The binder covers a largely helical surface of the oxygen regulatory protein NreC from Gammaproteobacteria, where exposed leucine, methionine and tyrosine side chains lie among acidic and basic ones. The starting design is a 74-residue minibinder that meets this surface with its second and third helices.

Target sequence: MTFGEYTQLKILVVDDHDLIFDGLKSCLAPYPNLELVGFVTDGLSVYEECLKHKPDMVFMDLNLPGMSGVEAIRQLRKRWPDMMIIVLTASDEERKAREALDAGSNGYVLKNGSKSTLLAAIKSVTRGKNFLDPALDAKHIEALSLVEEGDIPVLTPREKQVLKLIFEGKRNRDIAEALLIGLKTVETHRMNIMRKLDAHNVADLMKWAHRMGI

Starting binder: MRFFRSSPAARAVIERMLRLLEAIARGDGDRTSADYFEEGDEIIDDMFALGLEDEEDELRVAFLRAMAERRRRQ

Folding the sequences together gives this model.
């Protein structure tokens, strides 16, 4: 089995469970061109270990002590634009897969999947293609970042006004003053907007504002 | 420090990180891990924008080590 143009592929494993590393060693043993160069159990150590080992590819768990795997991916991608990053995780939540892809991962594989799924992911990613575990709905996950072409959640007129002011960089107090409403009322509208848009941070809200033409 | 004389902006950003490292080491104030990560990320972004690549690696590692040490003390 070939893995792109790599005669030797250095892989760093990031997971806080020792049995995962042993399982991966067994899984990859038939493939001498795949080299496991290290095992990191703490999200705060990932960057330094990448400087040390200079891996071509990282297997990244999302639930790490110290720093979340998504944030670790974001840091690695900023520093290494071409590093191949495959998420290997127990989480089948499609929103989490979207977050990891947005942060810069190239693949998303479930730990409870087959050995052949992981090997297919390595093969695809080394050839420049993204990979999603077949247990996940790839079209739905892709659509999560492209929702601006699909149905848009219904916001009330007041909620649209609040979202527009957030996009303009106004703080809650400034929004309350501009709309002549209480500060608590702004906070309530903000919470409702985040719930309706399934937004978890300001960056999520900004994506929706652009999509809605606000 | 082995940072060469560069623009005032570059020196200021490096000094901001060094002060943050001192604050993390002291454990002063009411700042949470999230607060420290937010400030650290902002400084790192500024270092990247100024082209301080070698300093970025060195100081990011120092920052992440400081956060790991802080967590062990908690």
């Amino acid at each position: 089995m070939t893995f792109g143009e790599y005669t030797q592929l250095k892989i760093l494993v990031v997971d806080d469970h020792d049995l995962i590393f042993d399982g991966l060693k067994s899984c990859l043993a038939p493939y001498p061109n795949l080299e496991l160069v290290g095992f990191v159990t703490d999200g705060l150590s990932v960057y330094e270990e990448c400087l040390k080992h200079k891996p071509d590819m990282v297997f990244m768990d999302l639930n790490l002590p110290g720093m979340s795997g998504v944030e670790a991916i974001r840091q690695l991608r900023k520093r290494w634009p071409d590093m191949m990053i495959i998420v290997l995780t127990a989480s089948d939540e499609e929103r989490k897969a979207r977050e990891a892809l947005d942060a810069g991962s190239n693949g998303y594989v479930l730990k409870n999947g087959s050995k052949s799924t992981l090997l297919a992911a390595i093969k695809s990613v080394t050839r420049g293609k993204n990979f999603l575990d077949p247990a996940l709905d790839a079209k739905h996950i892709e659509a999560l970042s492209l929702v601006e072409e699909g149905d848009i959640p219904v916001l009330t007129p007041r909620e649209k006004q609040v979202l527009k002011l957030i996009f303009e960089g106004k703080r809650n107090r400034d929004i309350a003053e501009a709309l002549l409403i209480g500060l608590k009322t702004v906070e309530t509208h903000r919470m409702n907007i985040m719930r309706k848009l399934d937004a978890h941070n300001v960056a999520d809200l900004m994506k929706w504002a652009h999509r809605m033409g606000i | 420090m082995r940072f060469f004389r560069s623009s005032p902006a570059a020196r200021a950003v490096i000094e901001r990180m060094l002060r943050l490292l001192e604050a993390i080491a002291r454990g002063d104030g009411d700042r949470t891990s999230a607060d420290y990560f937010e400030e650290g990320d902002e400084i790192i972004d500024d270092m990247f924008a100024l082209g301080l690549e070698d300093e970025e690696d060195e100081l990011r590692v120092a920052f992440l080590r400081a956060m790991a040490e802080r967590r062990r003390r908690q």

Structures and binding changes alike are computed, with nothing measured at the bench. Each step makes one or two swaps in the parent, the best binder so far.

## Step 1: position 71

Arg71 to Thr replaces a helix 3 residue that forms a salt bridge with target Asp42. When this swap enters the parent, predicted binding declines. The variant has no reliable placement, probably because threonine loses the bridge and is too short to find another contact. Arg71 stays.

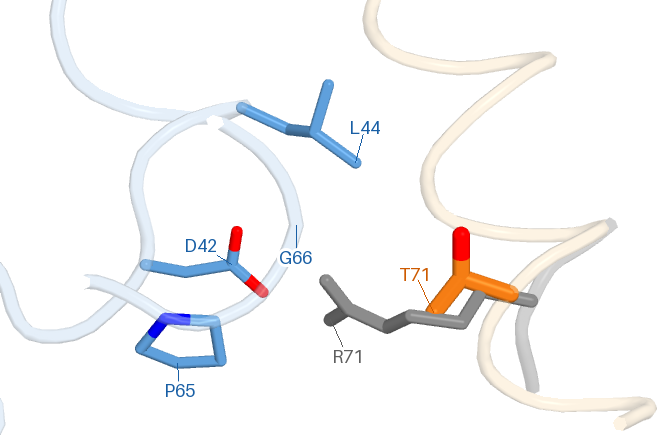
Arg71 to Thr on the parent's pose, with the old side chain gray, the new one orange, and target Asp42, Leu44, Pro65 and Gly66 blue. Each close-up shows one of several predicted models, with close polar atoms joined by dashes; the text goes by what most predictions agree on, which may be fewer bonds.

## Step 2: positions 52 and 71

Leu52 to Tyr changes a loop residue with no lasting target contact, and Arg71 to Tyr replaces the partner of target Asp42. Set against the parent, predicted affinity comes out about even. The binder shifts, and Tyr71 rests against target Pro65 and Gly66, perhaps offsetting the lost bridge. Tyr52 finds no partner. Neither swap is kept.

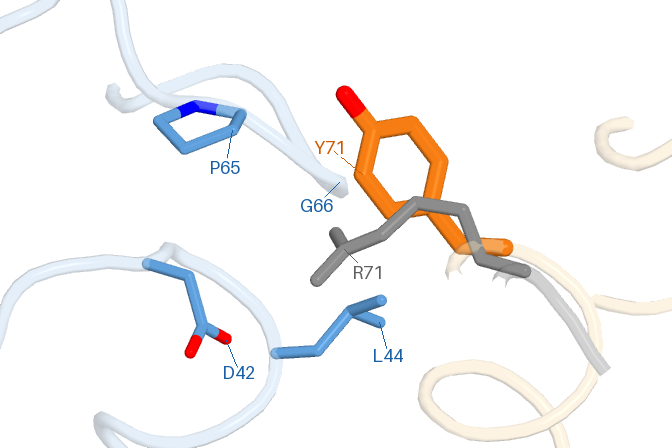
Arg71 to Tyr beside target Asp42, Leu44, Pro65 and Gly66.

## Step 3: position 37

Phe37 to Thr shrinks a helix 2 residue lying against target Leu44 and Met67. With this swap, modelled binding suffers badly, and no dependable pose emerges. A small polar side chain probably cannot cover this hydrophobic patch. Phe37 stays.

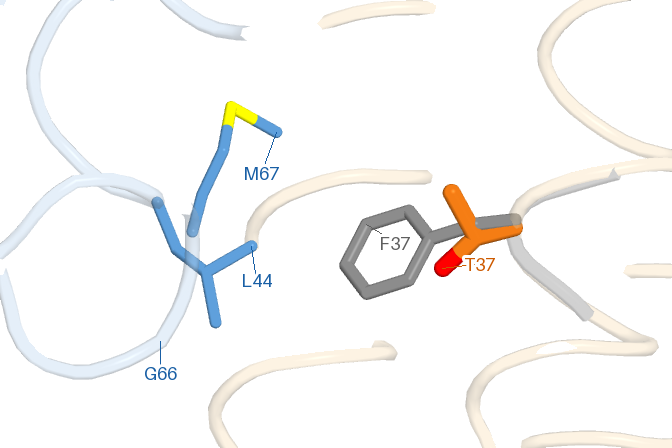
Phe37 to Thr on the parent's pose, near target Leu44, Gly66 and Met67.

## Step 4: position 37

Phe37 to Tyr adds a hydroxyl to the ring covering target Leu44 and Met67. When it is introduced, predicted binding declines sharply, and the binder's placement becomes uncertain. An aromatic ring alone seems insufficient, since the hydroxyl may crowd the patch or be buried without a partner. The parent stands.

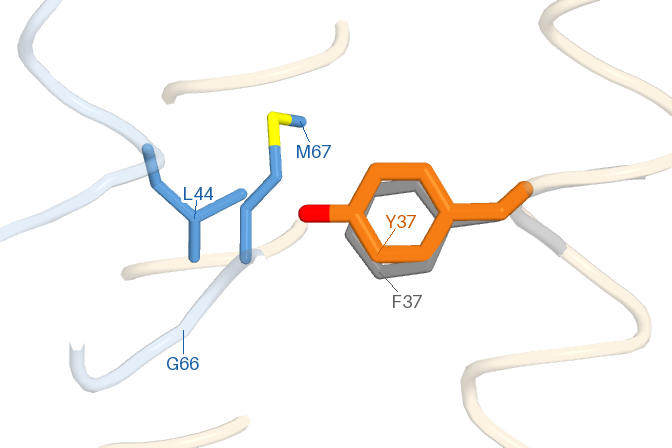
Phe37 to Tyr on the parent's pose, near target Leu44, Gly66 and Met67.

## Step 5: positions 41 and 56

Asp41 to Ser removes a negative charge near target Glu71, while Glu56 to Leu changes a residue grazing target Lys78. The variant's computed affinity comes out roughly level with the parent's. In a shifted pose, Ser41 holds no contact and Leu56 only brushes target Tyr47. Relieving the like-charge pairing brings no evident gain in this combination, and both swaps are dropped.

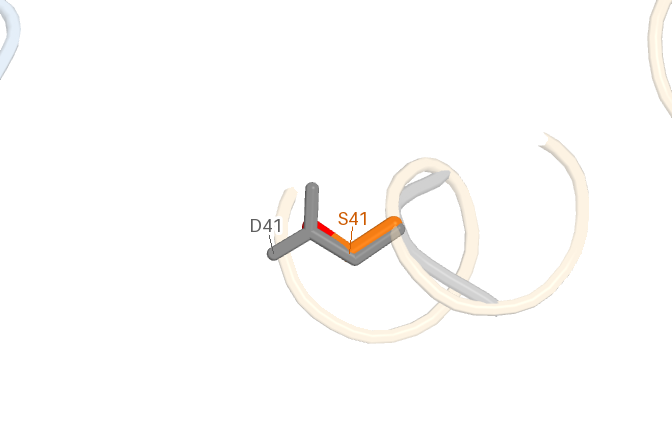
Asp41 to Ser, with the parent laid onto the new pose and no target residue close enough to draw.

## Step 6: positions 38 and 48

Glu38 to Val and Phe48 to Arg alter helix 2 residues that have no consistent target contact. With this pair, predicted binding improves. The pose shifts and Arg48 lies against target Lys78, while Val38 remains unengaged. Arginine and lysine are both positive, so any benefit may come from their long carbon chains or from the new pose. Neither swap can be credited alone, and both enter the parent.

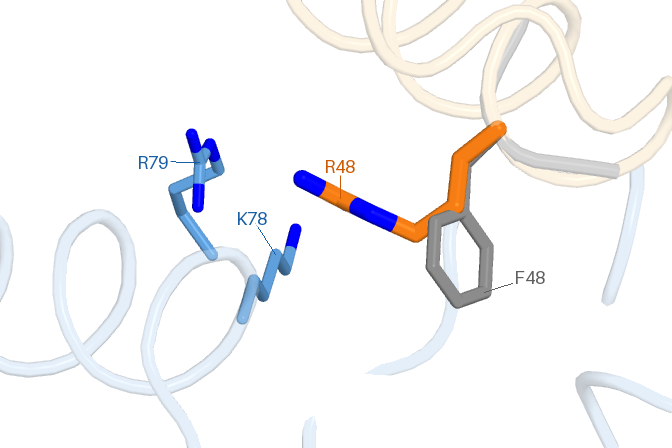
Phe48 to Arg near target Lys78 and Arg79, with the old binder laid onto the new pose.

## Step 7: positions 60 and 64

Arg60 to Val and Leu64 to Ile change helix 3 residues that lean on target Tyr47. When both are introduced, modelled binding declines steeply, leaving no trustworthy pose. These side chains branch close to the backbone, which may spoil the fit around the tyrosine or weaken the helix. Either could be responsible, and neither is kept.

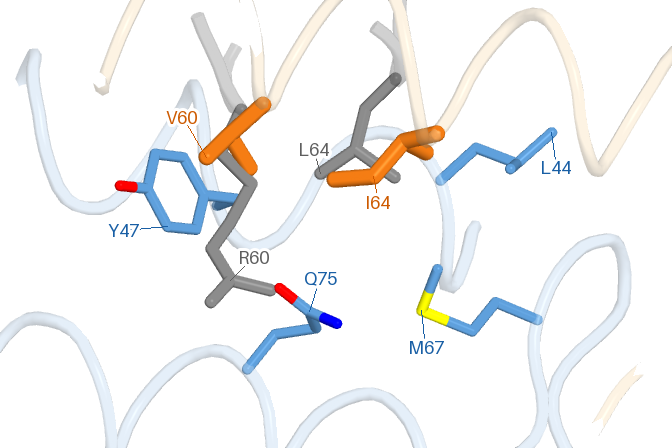
Arg60 to Val and Leu64 to Ile beside target Leu44, Tyr47, Met67 and Gln75.

## Step 8: positions 9 and 71

Ala9 to Phe enlarges a helix 1 residue with no regular target partner. Arg71 to Gln replaces the residue that bridges to target Asp42 and now also touches target Gly66. Predicted affinity comes out far behind the parent's, with no clear binding position. The lost charge pair, a bulky ring disturbing the binder's fold, or both could explain it. The swaps are discarded.

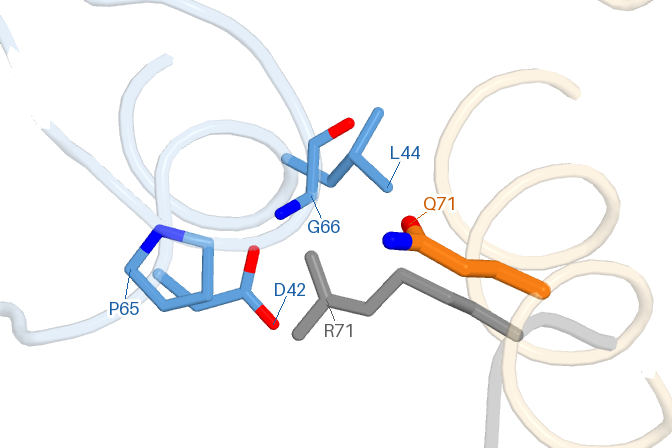
Arg71 to Gln beside target Asp42, Leu44, Pro65 and Gly66.

## Step 9: positions 50 and 61

Leu50 to Met changes a residue skimming target Thr185 and Thr188, and Val61 to Phe enlarges one resting on target Glu48. Here, computed binding suffers heavily. The binder cannot be placed with confidence, possibly because the ring is too large for the space valine fills, though its effect is not isolated. The parent is unchanged.

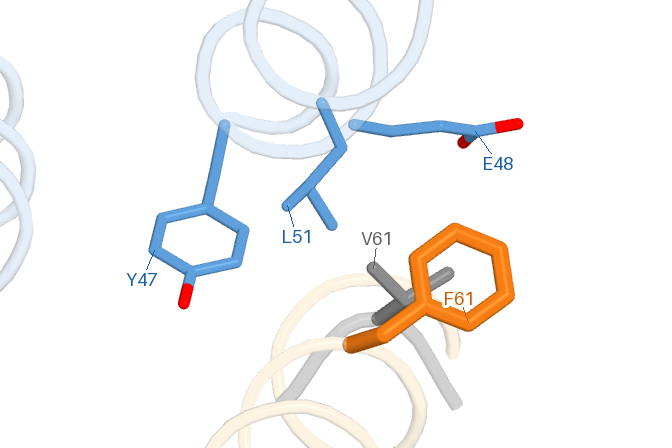
Val61 to Phe beside target Tyr47, Glu48 and Leu51.

## Step 10: position 48

Arg48 to Lys keeps the positive charge on the residue lying against target Lys78. When it enters the parent, predicted binding holds about steady. Lys48 hydrogen-bonds to the backbone of that target lysine, apparently an even trade. Arg48 stays.

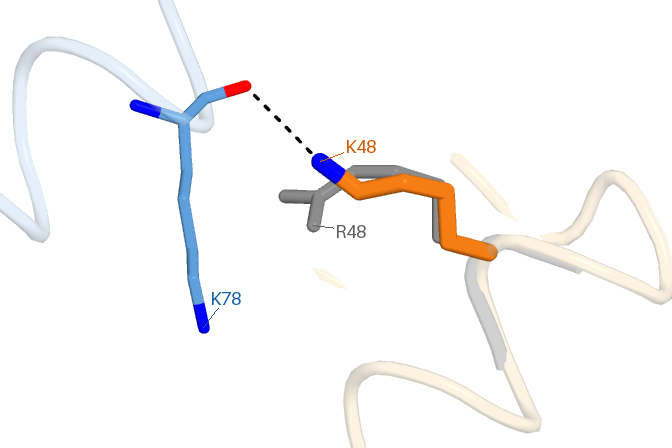
Arg48 to Lys near target Lys78, with the parent laid onto the new pose.

## Step 11: position 49

Ala49 to Tyr enlarges a helix 2 residue tucked against target Thr188 and His189. Set against the parent, expected affinity comes out behind. Tyr49 keeps no stable contact, suggesting that the ring cannot fit where the methyl group sits. Ala49 stays.

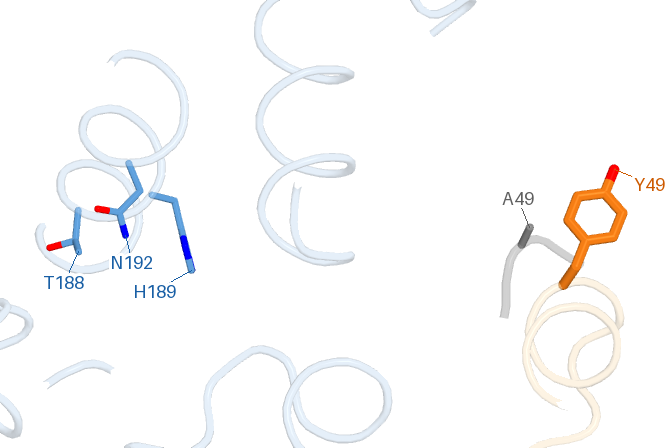
Ala49 to Tyr near target Thr188, His189 and Asn192.

## Step 12: positions 9 and 71

Ala9 to Lys changes the unengaged helix 1 site, and Arg71 to Phe replaces the partner of target Asp42 and Gly66. With these swaps, modelled binding suffers severely and the pose is unresolved. The missing bridge is a plausible cause, but tyrosine is tolerated at position 71 in step 2, so Lys9 or the different parent may matter too. Neither swap is kept.

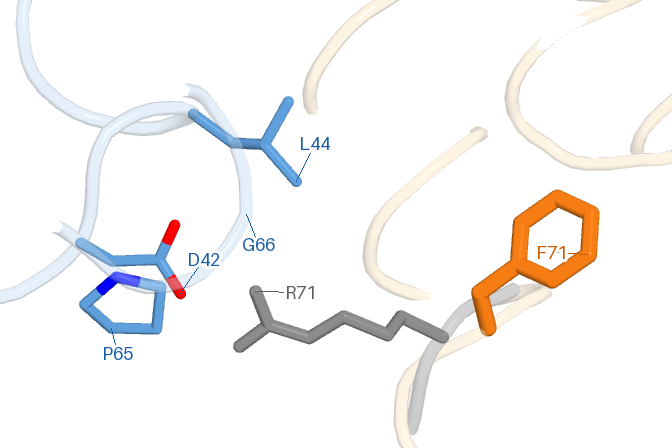
Arg71 to Phe on the parent's pose, near target Asp42, Leu44, Pro65 and Gly66.

## Step 13: position 57

Asp57 to Pro replaces a helix 3 residue that hydrogen-bonds to target Tyr47, touches target Leu51 and forms a salt bridge with target Arg79. When proline is introduced, predicted binding declines sharply, and no convincing complex appears. Proline cannot make those polar interactions and may also distort the helix. Asp57 stays.

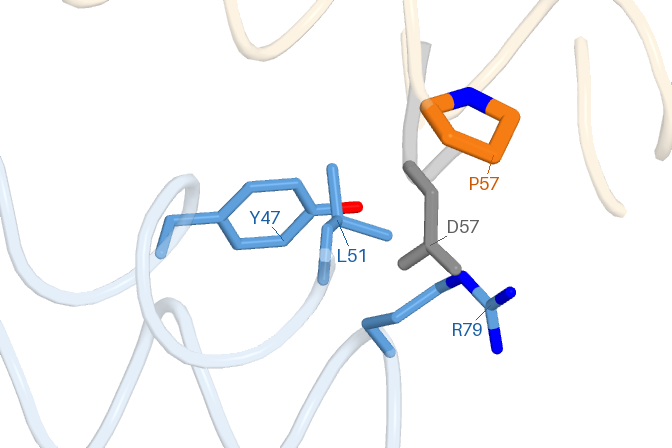
Asp57 to Pro beside target Tyr47, Leu51 and Arg79.

## Step 14: position 68

Ala68 to Arg lengthens a helix 3 residue touching target Leu44. The variant's predicted affinity comes out ahead of the parent's. Arg68 keeps that contact, reaches target Asp42 and hydrogen-bonds to target Ser45. Elsewhere, binder Asp45 gains a hydrogen bond to target Thr156. Arginine likely suits this spot because its stem covers the leucine while its positive tip reaches a polar, acidic rim. The variant becomes the parent.

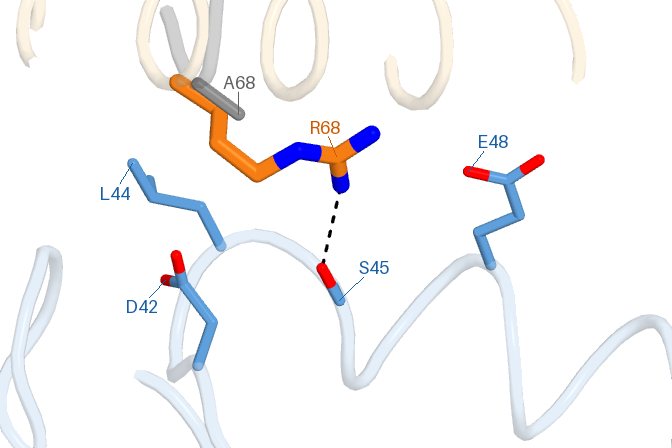
Ala68 to Arg beside target Asp42, Leu44, Ser45 and Glu48.

## Step 15: positions 45 and 65

Asp45 to Leu replaces a residue that bridges to target Lys78 and contacts target Thr156 and Arg158. Arg65 to Leu replaces the salt-bridge partner of target Glu48. For this pair, computed binding suffers greatly. Leu45 lies against target Thr185 and Thr188, and Leu65 scarcely reaches target Glu48. Binder Asp41 takes over the bridge to target Lys78, while binder Asp46 loses its own to target Arg158. The rearranged contacts apparently cannot replace the original charge pairs, and both swaps are dropped.

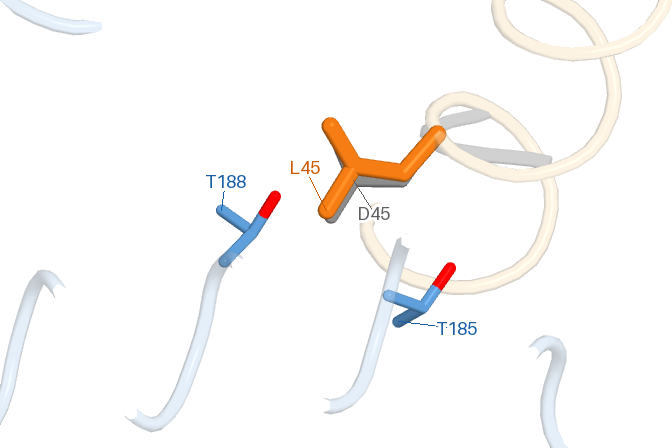
Asp45 to Leu near target Thr185 and Thr188, with the parent laid onto the new pose.

## Step 16: positions 46 and 57

Asp46 to Leu removes an acid engaging target Arg158, Thr185 and His189, and Asp57 to Val removes the one engaging target Tyr47, Leu51 and Arg79. Modelled affinity comes out far behind the parent's, without a reliable pose. Together with step 13, this suggests that the Asp57 carboxylate matters, although losing Asp46 may contribute. Both aspartates stay.

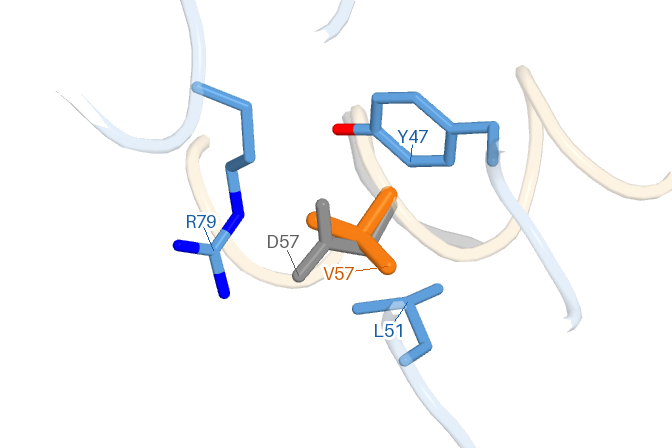
Asp57 to Val on the parent's pose, near target Tyr47, Leu51 and Arg79.

## Step 17: positions 52 and 60

Leu52 to Tyr revisits the unengaged loop site, and Arg60 to Met changes a residue resting on target Tyr47. When both enter the parent, predicted binding improves. Met60 lies against target Tyr47 and Gln75, while Tyr52 still has no steady partner. Binder Glu53 gains a salt bridge with target Arg79, binder Arg16 no longer sits near the like charge of target Arg158, and hydrogen bonds to target Thr156 and Gln161 disappear. A flexible, neutral methionine may suit this basic neighbourhood better than arginine, though neither swap is tested alone. Both are kept.

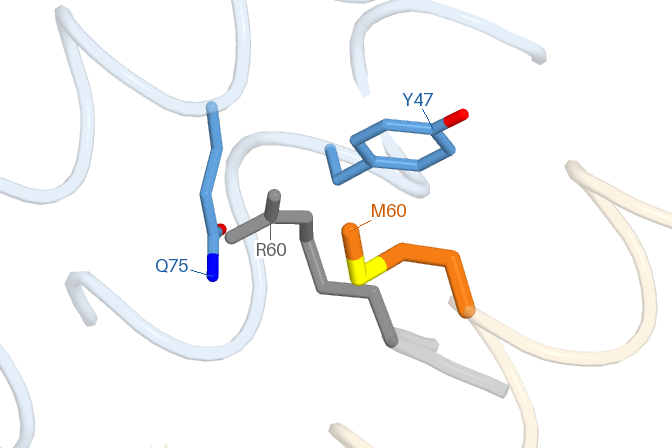
Arg60 to Met beside target Tyr47 and Gln75.

## The resulting design

The step 17 variant is the best overall, with predicted binding far better than the start's. It carries Glu38 to Val, Phe48 to Arg, Leu52 to Tyr, Arg60 to Met and Ala68 to Arg, and its interface is modelled with confidence.

Final binder: MRFFRSSPAARAVIERMLRLLEAIARGDGDRTSADYFVEGDEIIDDMRALGYEDEEDELMVAFLRAMRERRRRQ

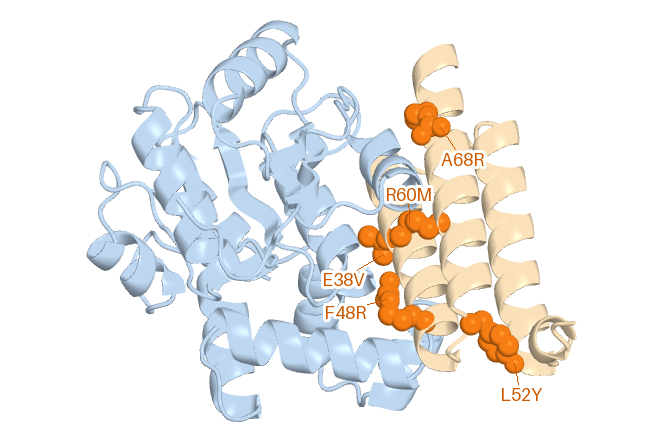
The final complex, with the target pale blue, the binder pale orange and the changed side chains as orange spheres.

## What this target wants

The predictions favor a nonpolar centre, with binder Phe37, Leu64 and Met67 covering target Leu44, and binder Met60 and Leu64 against target Tyr47. The evidence is clearest at position 37, where neither threonine nor tyrosine substitutes for phenylalanine.

Around that centre they favor complementary charges. Binder Asp45 pairs with target Lys78, and binder Glu53 and Asp57 with target Arg79. Binder Arg65 and Arg68 pair with target Glu48, and binder Arg71 with target Asp42. Arg68 is the only predicted gain traced to a single swap, while arginine and lysine serve about equally at binder position 48.

The predictions argue against a bulky ring at binder position 49, proline at 57 and threonine at 71. Less directly, paired swaps warn against trading salt-bridging residues for aliphatic ones, placing a ring at 61, or branching near the backbone at 60 and 64.